# Engineering an antibody Fv against the UPF0122 protein KHQ82_09675

The target, UPF0122 protein KHQ82_09675 from the Terrabacteria group: MIEKTDKIINLFDFYQNLLTEKQQNYIKSYYEDDLSLSEVAEKFEVSRNAVHDNLKRVESMLNDYEDKLKLLEKHKKKIELLGELRKVISEEYEGILFDLEEL

The starting antibody Fv: VH: EVQLVESGGGLVQPGRSLRLSCAASGFTDSKGSSHWVRQAPGKGLEWVSGIRKFSILKDYADSVKGRFTISRDNAKNSLYLQMNSLRAEDTALYYCAKLLPGLKPGTAALGYWGQGTLVTVSS VL: DIQMTQSPSSLSASVGDRVTITCRASQSISSALNWFQHKPGKAPKLLIYGASNLYSGVPSRFSGSGSGTDFTLTISSLQPEDFATYYCQQYTYRPPWTFGQGTKLEIK

Structure prediction before any mutation:
């Protein structure tokens, strides 16, 4: 059984467009829709082992993209730095900080 | 011609689950901050949950934290609210809402709203 | 949490009257306040964003003012279609976002 973690969902936010539509649908069904391996297998009309293998392959691809591109790591650093900046600037800029967190 | 349409409401017993959906159309970017707001009978509006452009930034009202999960499918332009362990006090009309684009920098306002889906939690 | 308190809870006014509704935040929110109109059976409608900016398509009789903790929505000449409940809402990103309890405007 593949452990459902926020890390994979967060990686998917950044890298989903580098995946095929089929690969995206595996991640969406398992992680976002919270389906079991059996439910995903039924949905895609494949074996549970095929679902497991596809999910593991996509997880590996997402981790490889992050190892090379660091988009999630950079985003976490941006959030941290904006948090520090928020401590020293006036509250009138809170809306701009909110906007920056959305970039 | 932006439209938000909620679905998935209904009558359920306490302790059961429901999943609300919000289908968005007419948007050029399905990413962005999306929210659930509810109104219990005879009460005012209550913000329930929000999900920012990146899913790492999710927030919940204390009354639903641990029981509700917000999620999004950008490819389908859809927002979801998984509601577990429902209670009578969760009875409400549930709206989905999205931030307006093109407002002054540093401002944010929920300007796109659906018509709501009714959730009734009753024995 | 930032609590928003509206005053009055309800009021009655005549067509043509000037109406003022106030909203107080439990701590400073700068200008991070929106005003909504909500009619029975309809979705909420944005009127004012960022305390004082009139949203596109909203009649110019509506205006907003204030910053910090005290905010005001004004309807300069009340119209029959302005019967509604009005909500202020703080959008400072610190969760939770919160609404005021509402002000019901009755026109007589």
């Amino acid at each position: 059984m593949i452990e459902k973690t926020d890390k994979i969902i967060n990686l998917f936010d950044f890298y989903q467009n580098l995946l095929t539509e089929k690969q995206q649908n595996y991640i969406k069904s398992y992680y976002e829709d919270d389906l079991s391996l059996s439910e995903v297998a039924e949905k895609f009309e494949v074996s549970r082992n095929a679902v497991h293998d596809n999910l593991k392959r996509v997880e590996s691809m997402l981790n490889d993209y992050e190892d090379k591109l660091k988009l999630l790591e950079k985003h976490k650093k941006k959030i941290e730095l904006l948090g520090e900046l928020r401590k020293v600037i006036s509250e009138e800029y809170e809306g701009i900080l909110f906007d920056l967190e959305e970039l | 011609e932006v439209q938000l349409v909620e679905s998935g409401g209904g009558l359920v017993q306490p302790g059961r689950s429901l999943r609300l959906s919000c289908a968005a159309s007419g948007f050029t970017d399905s990413k962005g901050s999306s929210h659930w707001v509810r109104q219990a009978p005879g009460k005012g509006l209550e913000w329930v949950s929000g999900i920012r452009k990146f899913s790492i930034l999710k927030d919940y009202a204390d009354s639903v934290k641990g029981r509700f999960t917000i999620s999004r499918d950008n490819a389908k332009n859809s927002l979801y609210l998984q509601m577990n362990s429902l209670r009578a006090e969760d009875t409400a009309l549930y709206y989905c809402a999205k931030l307006l684009p093109g407002l002054k920098p540093g401002t944010a306002a929920l300007g796109y709203w659906g018509q709501g889906t009714l959730v009734t939690v009753s024995s | 949490d930032i609590q928003m308190t509206q005053s009055p809870s309800s009021l009655s006014a005549s067509v043509g009257d000037r109406v003022t509704i106030t909203c107080r935040a439990s701590q400073s929110i700068s200008s991070a306040l929106n005003w909504f109109q909500h009619k029975p059976g309809k979705a909420p409608k944005l009127l004012i964003y960022g305390a004082s900016n009139l949203y596109s398509g909203v009649p110019s009789r509506f205006s907003g003012s204030g910053s910090g903790t005290d905010f005001t929505l004004t309807i300069s000449s009340l119209q029959p279609e302005d019967f509604a409940t009005y909500y202020c809402q703080q959008y400072t990103y610190r969760p939770p976002w919160t609404f005021g309890q509402g002000t019901k405007l009755e026109i007589k």

The site was largely helical, with acidic residues such as Asp13, Glu91 and Glu102 among the hydrophobic Phe14, Ile79 and Phe98. The antibody engaged it mainly through CDR-H2, supported by CDR-H3, the light chain and the heavy-chain framework.

Antibody residues are marked HC (heavy chain) or LC (light chain) and numbered sequentially along each chain; unmarked residues belong to the target. Each step mutated the best design so far, called the template. All structures and binding outcomes were computed, not measured.

## Step 1. LC Ser30Glu

LC Ser30, in CDR-L1, lay against Glu91 and Glu92. Predicted affinity with glutamate was severely compromised. No reliable pose emerged, plausibly because the new carboxylate was repelled by its acidic neighbours.

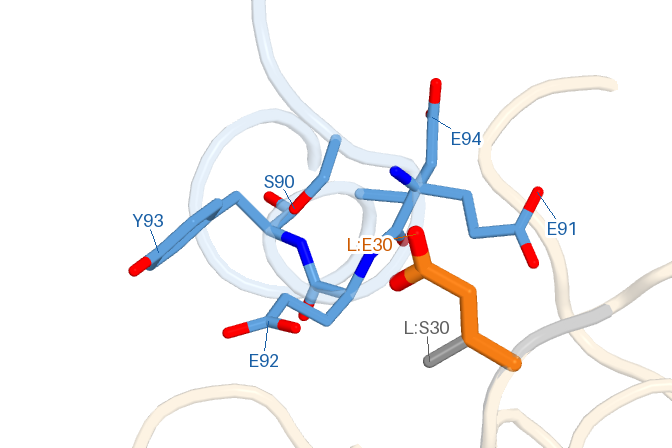
LC Ser30Glu is overlaid on the template pose near Glu91 and Glu92, with the old side chain gray, the new one orange and target residues blue. The close-ups each come from a single predicted structure, whose polar contacts are dashed; only those that persist from model to model count as bonds in the text.

## Step 2. HC Lys53Trp

HC Lys53, in CDR-H2, rested on Glu102 and shared hydrogen bonds with it that involved both backbones. I'd call tryptophan a heavy loser for predicted binding. The complex could not be modelled with confidence. A bulky, neutral ring probably suited this acidic spot less than a flexible cation.

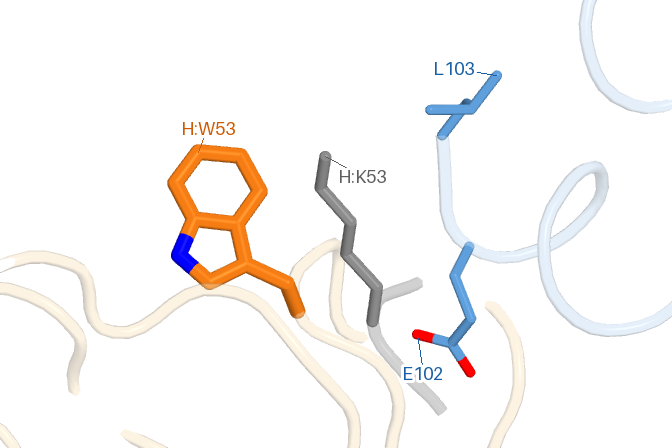
HC Lys53Trp is shown beside Glu102 and Leu103.

## Step 3. HC Gly106Asp

HC Gly106, in CDR-H3, hydrogen-bonded to Asp99 through its backbone. Against the template, the aspartate variant was predicted to bind far more weakly. Its placement was uncertain, but adding a side chain and a negative charge beside Asp99 likely brought crowding and repulsion.

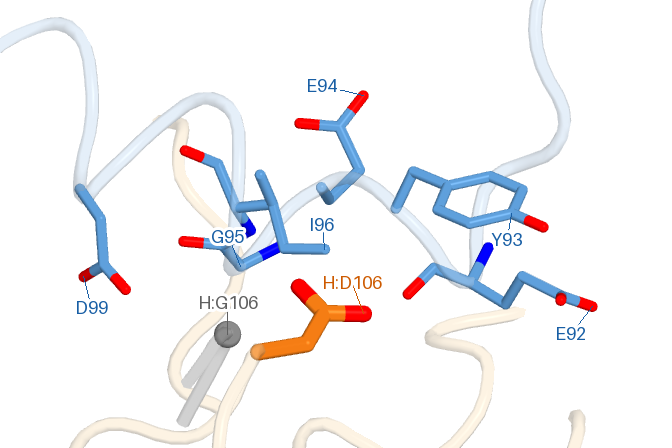
HC Gly106Asp is overlaid on the template pose near Gly95 and Asp99.

## Step 4. HC Leu57His + HC Gly106Asp

HC Leu57, in CDR-H2, made a hydrophobic contact with Ile79, while HC Gly106 bonded to Asp99. Computed affinity for the pair was greatly compromised, and no dependable pose remained. The aspartate had been damaging alone, so the histidine's effect could not be judged.

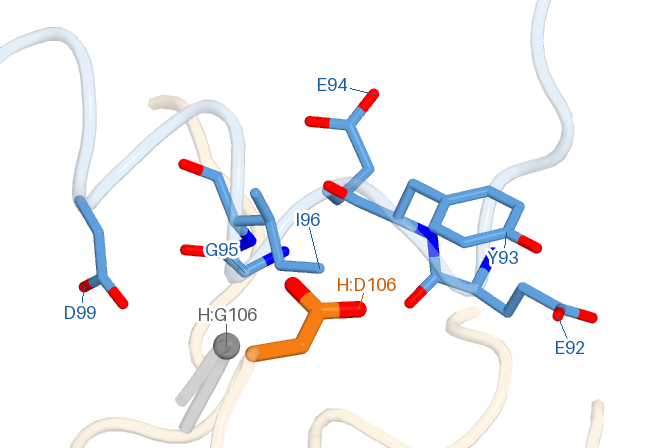
The HC Gly106Asp mutation of this pair is overlaid on the template pose near Gly95, Ile96 and Asp99.

## Step 5. HC Ile56Leu

HC Ile56, in CDR-H2, fitted against Asn10 and Lys76, with a backbone hydrogen bond to Asn10. I'd call leucine a loser for predicted binding. The model gave no trustworthy contacts. Since the two residues are isomers, isoleucine's β-branched shape probably mattered beyond its hydrophobicity.

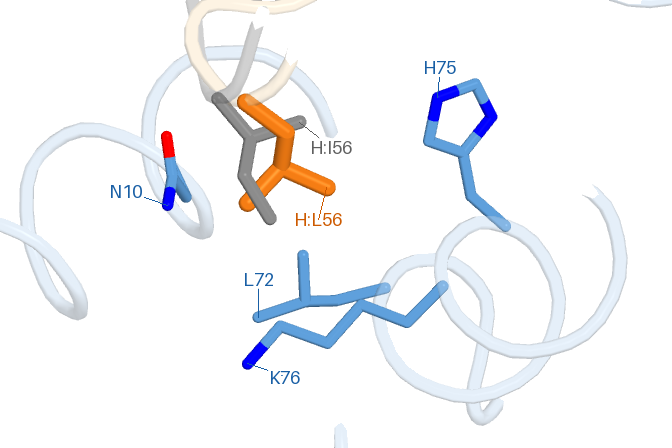
HC Ile56Leu is shown with Asn10, Leu72 and Lys76.

## Step 6. HC Leu57Tyr + HC Gly111Ala

HC Leu57 touched Ile79, whereas HC Gly111, in CDR-H3, had no persistent target contact. Compared with the template, this variant was expected to bind much more weakly. Its pose was unresolved. Tyrosine may have been too large, or alanine may have distorted CDR-H3; the effects were not separated.

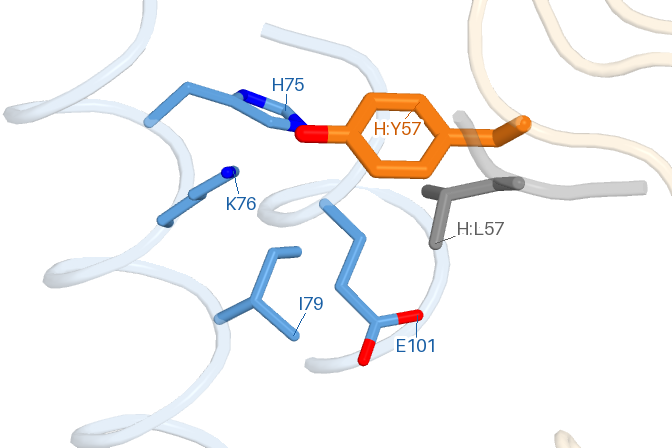
HC Leu57Tyr is overlaid on the template pose near His75 and Ile79.

## Step 7. HC Ser55Glu

HC Ser55, in CDR-H2, hydrogen-bonded to Asp13 through both backbone and hydroxyl. Predicted affinity with glutamate was compromised. No convincing complex formed, likely because a hydrogen-bond donor had become a negative charge facing Asp13.

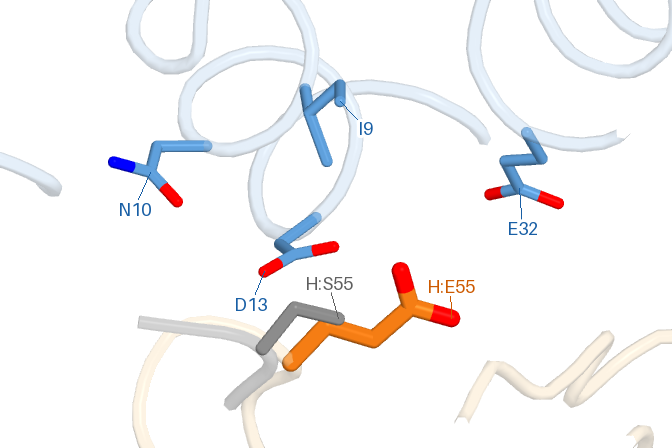
HC Ser55Glu is shown with Asp13 and Glu32.

## Step 8. HC Gly106Ile

HC Gly106 met Asp99 through its backbone alone. I'd call isoleucine a loser for modelled binding. The variant lacked a reliable pose. As both acidic and hydrophobic replacements had fared poorly, the position probably needed glycine's small size or backbone freedom.

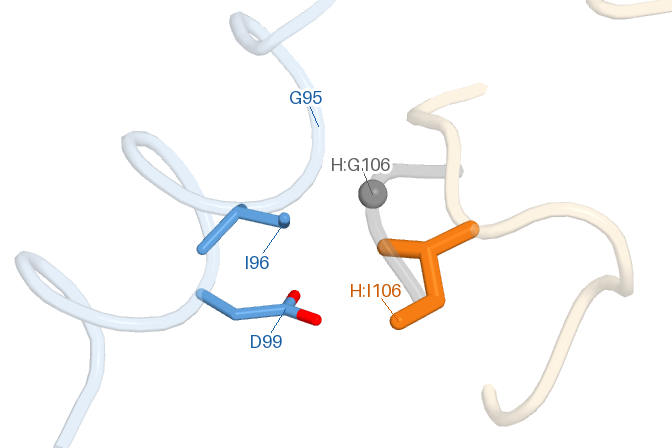
HC Gly106Ile is shown with Gly95, Ile96 and Asp99.

## Step 9. HC Ser55Arg

HC Ser55, the hydrogen-bonding partner of Asp13, was changed to arginine. Against the template, the variant was predicted to bind far more tightly, and it became the new template.

HC Arg55 kept the backbone bond to Asp13, lay against Ile9 and Asp13, and formed salt bridges with Asp13 and Glu32. Elsewhere, HC Phe54 gained contact with Glu102, the HC Asn74 backbone bonded to Glu32, and HC Lys76 met Asp33. A long cation able to reach both acids likely explained the gain.

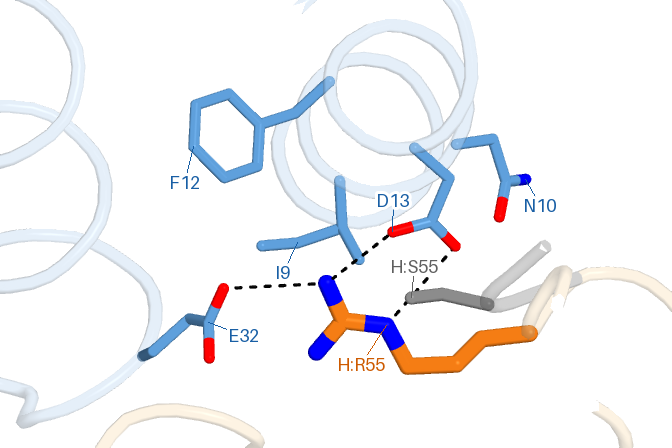
HC Ser55Arg is shown with Ile9, Asp13 and Glu32.

## Step 10. HC Lys31Arg + HC Phe54Met

HC Lys31, in CDR-H1, only grazed Gln16, while HC Phe54, in CDR-H2, nestled among Phe14, His75, Glu102 and Leu103. Predicted affinity for the pair was severely compromised.

HC Arg31 found no stable partner, and HC Met54 touched only Asp13 and Phe14. HC Lys53 lost contacts with Glu102, and HC Asn74 lost its bond to Glu32. Removal of the aromatic ring was a plausible cause, although neither mutation was tested alone.

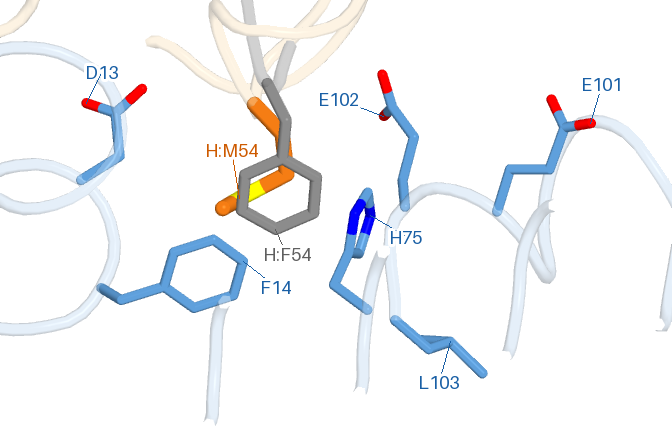
HC Phe54Met is shown with Phe14, His75, Glu102 and Leu103.

## Step 11. HC Lys31His + HC Arg55Leu

HC Lys31 brushed Gln16, and HC Arg55 bridged Asp13 and Glu32. I'd call this pair a heavy loser for predicted binding. No pose was dependable. Leucine's inability to form salt bridges offered one explanation, but the histidine may also have contributed.

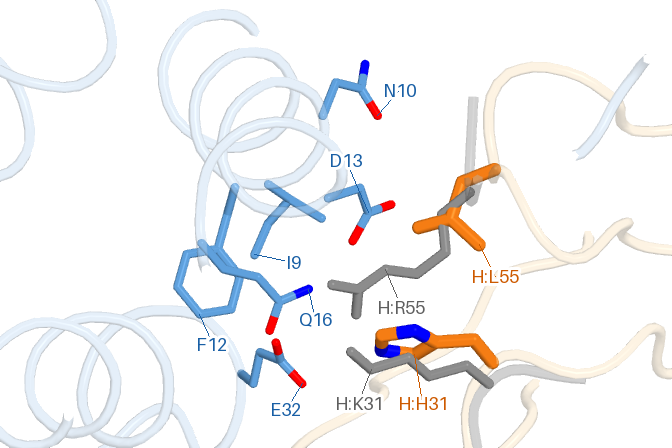
HC Lys31His + HC Arg55Leu is overlaid on the template pose near Asp13, Gln16 and Glu32.

## Step 12. HC Arg52Ala

HC Arg52, in CDR-H2, formed salt bridges with Glu101 and Glu102, leaned on Phe98 and Glu102, and hydrogen-bonded to the Phe98 backbone. Relative to the template, the alanine variant was computed to bind far more weakly.

Alanine made no lasting contact, and HC Lys53 and HC Phe54 also lost contacts with Glu102. New packing by HC Ile56 on Leu72, HC Leu57 on Glu101 and HC Ala108 on Phe98 did not compensate. The arginine apparently anchored its neighbours too.

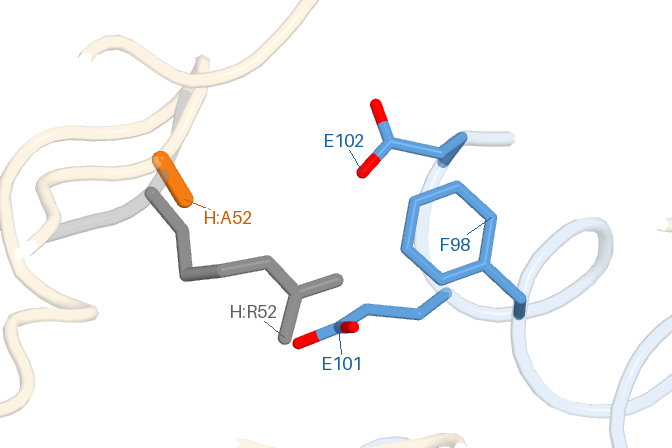
HC Arg52Ala is shown with Phe98, Glu101 and Glu102.

## Step 13. LC Thr92Lys

LC Thr92, in CDR-L3, rested against Glu94. Predicted affinity with lysine was essentially unaltered, so the template was retained.

LC Lys92 kept that contact and formed salt bridges with Glu91 and Glu94. LC Ser28 gained a hydrogen bond to Glu91, while LC Ser30 lost contact with Glu92. The new bridges may merely have repaid the cost of desolvating and ordering the lysine.

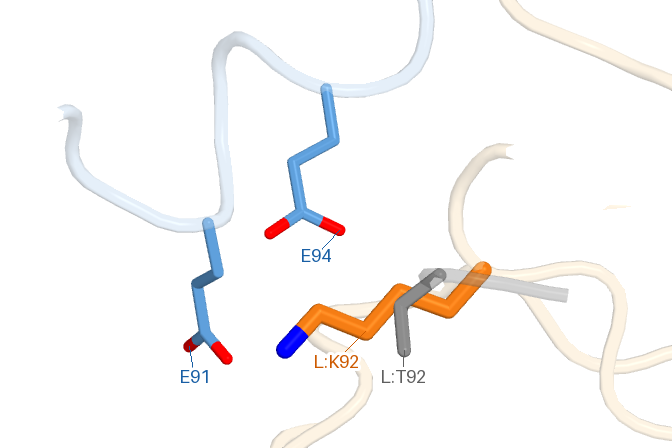
LC Thr92Lys is shown with Glu91 and Glu94.

## Step 14. HC Arg55Ser + LC Thr92Ser

HC Arg55 paired with Asp13 and Glu32, and LC Thr92 touched Glu94. I'd call the two serines a loser for predicted binding, by a wide margin.

HC Ser55 hydrogen-bonded to Asp13, but the salt bridges disappeared, as did the contacts of HC Asn74 with Glu32 and HC Lys76 with Asp33. LC Ser92 had no steady partner, though LC Ser28 gained contacts with Glu91. Reversing step 9 probably accounted for much of the loss.

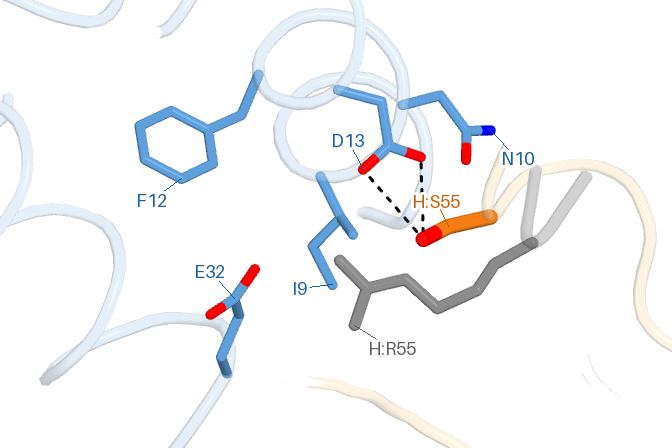
HC Arg55Ser is shown with Ile9, Asp13 and Glu32.

## Step 15. HC Arg52Gly + HC Leu99Thr

HC Arg52 held Glu101 and Glu102, and shared Phe98 with HC Leu99 of CDR-H3. Against the template, the variant was predicted to bind much more weakly. It could not be placed reliably. Given step 12, losing the arginine may have sufficed; the threonine's effect remained unknown.

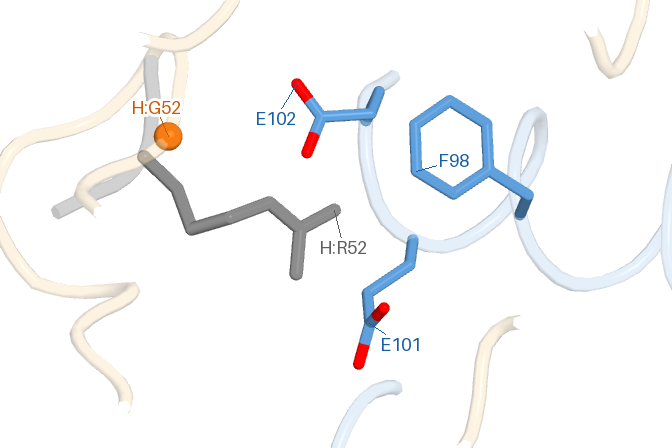
HC Arg52Gly is shown with Phe98, Glu101 and Glu102.

## Step 16. HC Arg55Met + LC Tyr93Ile

HC Arg55 engaged Ile9, Asp13 and Glu32, while LC Tyr93, in CDR-L3, now only skimmed Glu94. Modelled affinity for the pair was greatly compromised, with no credible pose. Methionine is long but uncharged, which again suggested a need for charge, although the LC mutation clouded that inference.

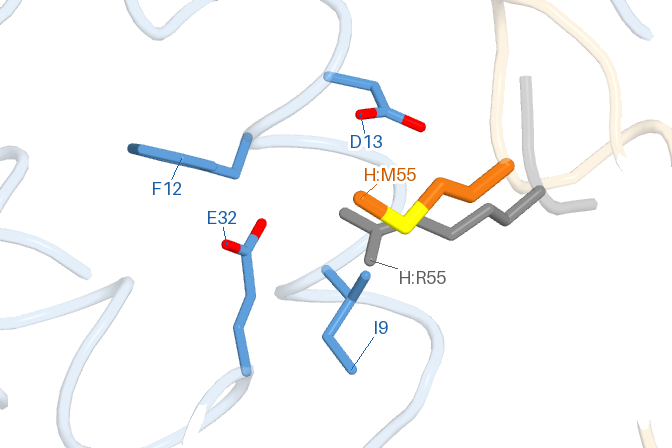
HC Arg55Met is shown with Ile9, Asp13 and Glu32.

## Step 17. HC Phe54Trp + LC Tyr93Asp

HC Phe54 sat among Phe14, His75, Glu102 and Leu103, and LC Tyr93 lightly touched Glu94. I'd call this pair a winner for predicted binding, and both mutations entered the template.

HC Trp54 kept the phenylalanine's contacts, added Asp13, and hydrogen-bonded to the backbones of Glu102 and Leu103. LC Asp93 lay near the like-charged Glu94, which looked unfavourable. The indole's larger surface and NH donor might explain the gain, but neither mutation could be credited alone.

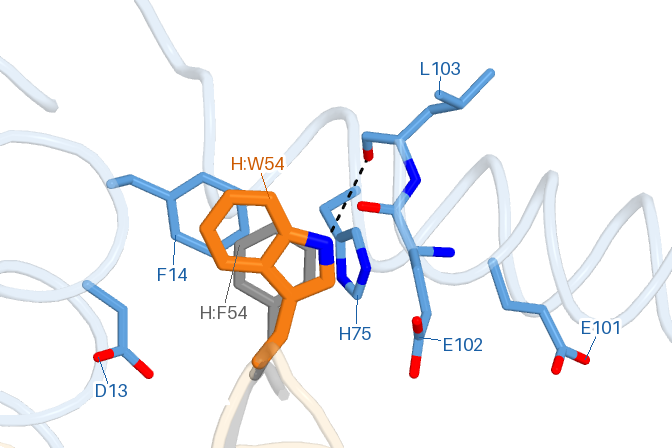
HC Phe54Trp is shown with Asp13, Phe14, His75, Glu102 and Leu103.

## Step 18. HC Ser33Val + HC Ile56Gly

HC Ser33, in CDR-H1, scarcely reached Phe98, while HC Ile56 fitted against Asn10 and Lys76. Compared with the template, the variant was expected to bind far more weakly. Its pose was indeterminate. Glycine may have removed packing and loosened CDR-H2, and valine may have added crowding.

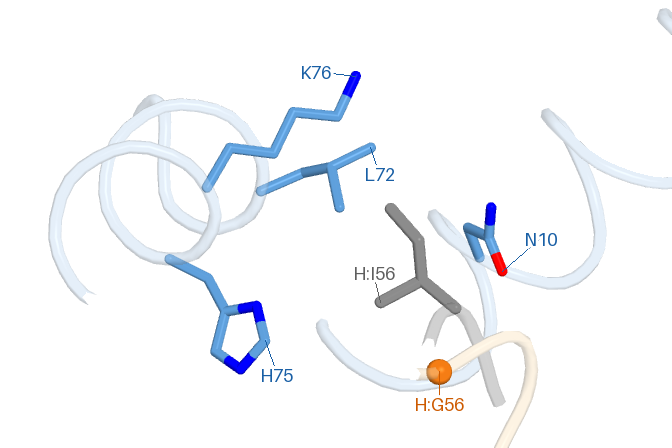
HC Ile56Gly is overlaid on the template pose near Asn10 and Lys76.

## The final design and its lessons

The best design carried HC Phe54Trp + HC Ser55Arg + LC Tyr93Asp. It was predicted to bind far better than the starting Fv, with moderate confidence in the modelled interface.

The final Fv: VH: EVQLVESGGGLVQPGRSLRLSCAASGFTDSKGSSHWVRQAPGKGLEWVSGIRKWRILKDYADSVKGRFTISRDNAKNSLYLQMNSLRAEDTALYYCAKLLPGLKPGTAALGYWGQGTLVTVSS VL: DIQMTQSPSSLSASVGDRVTITCRASQSISSALNWFQHKPGKAPKLLIYGASNLYSGVPSRFSGSGSGTDFTLTISSLQPEDFATYYCQQYTDRPPWTFGQGTKLEIK

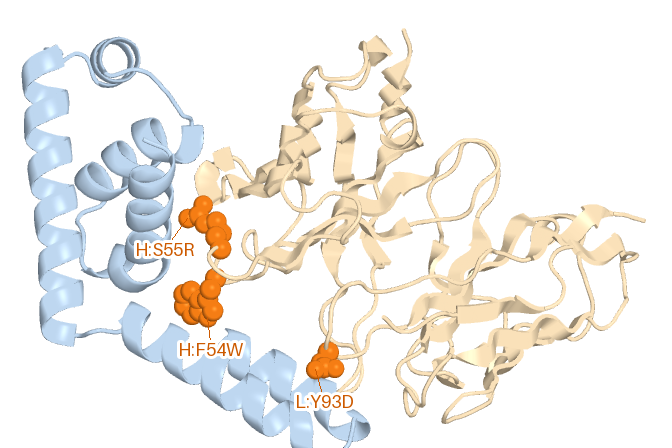
The final complex is shown with the target pale blue, the antibody pale orange and the mutated side chains as orange spheres.

The predictions favoured an interface carried by CDR-H2. Arginine suited HC 52, facing Glu101 and Glu102, and HC 55, spanning Asp13 and Glu32. Between them, lysine was preferred at HC 53, and paired mutations pointed to a large aromatic at HC 54, with tryptophan also bonding to the target's C-terminal backbone. Isoleucine was favoured at HC 56. The leucines at HC 57 and HC 99 covered Ile79 and Phe98, though neither was varied alone.

The predictions disfavoured acidic side chains at LC 30 and HC 55, both replacements tried for HC Gly106, and removal of either key arginine. Charge was not a universal rule, since on CDR-L3 extra salt bridges brought no clear gain and an aspartate was tolerated alongside HC Trp54. Positive charge was favoured most where it joined close packing and backbone hydrogen bonds in CDR-H2.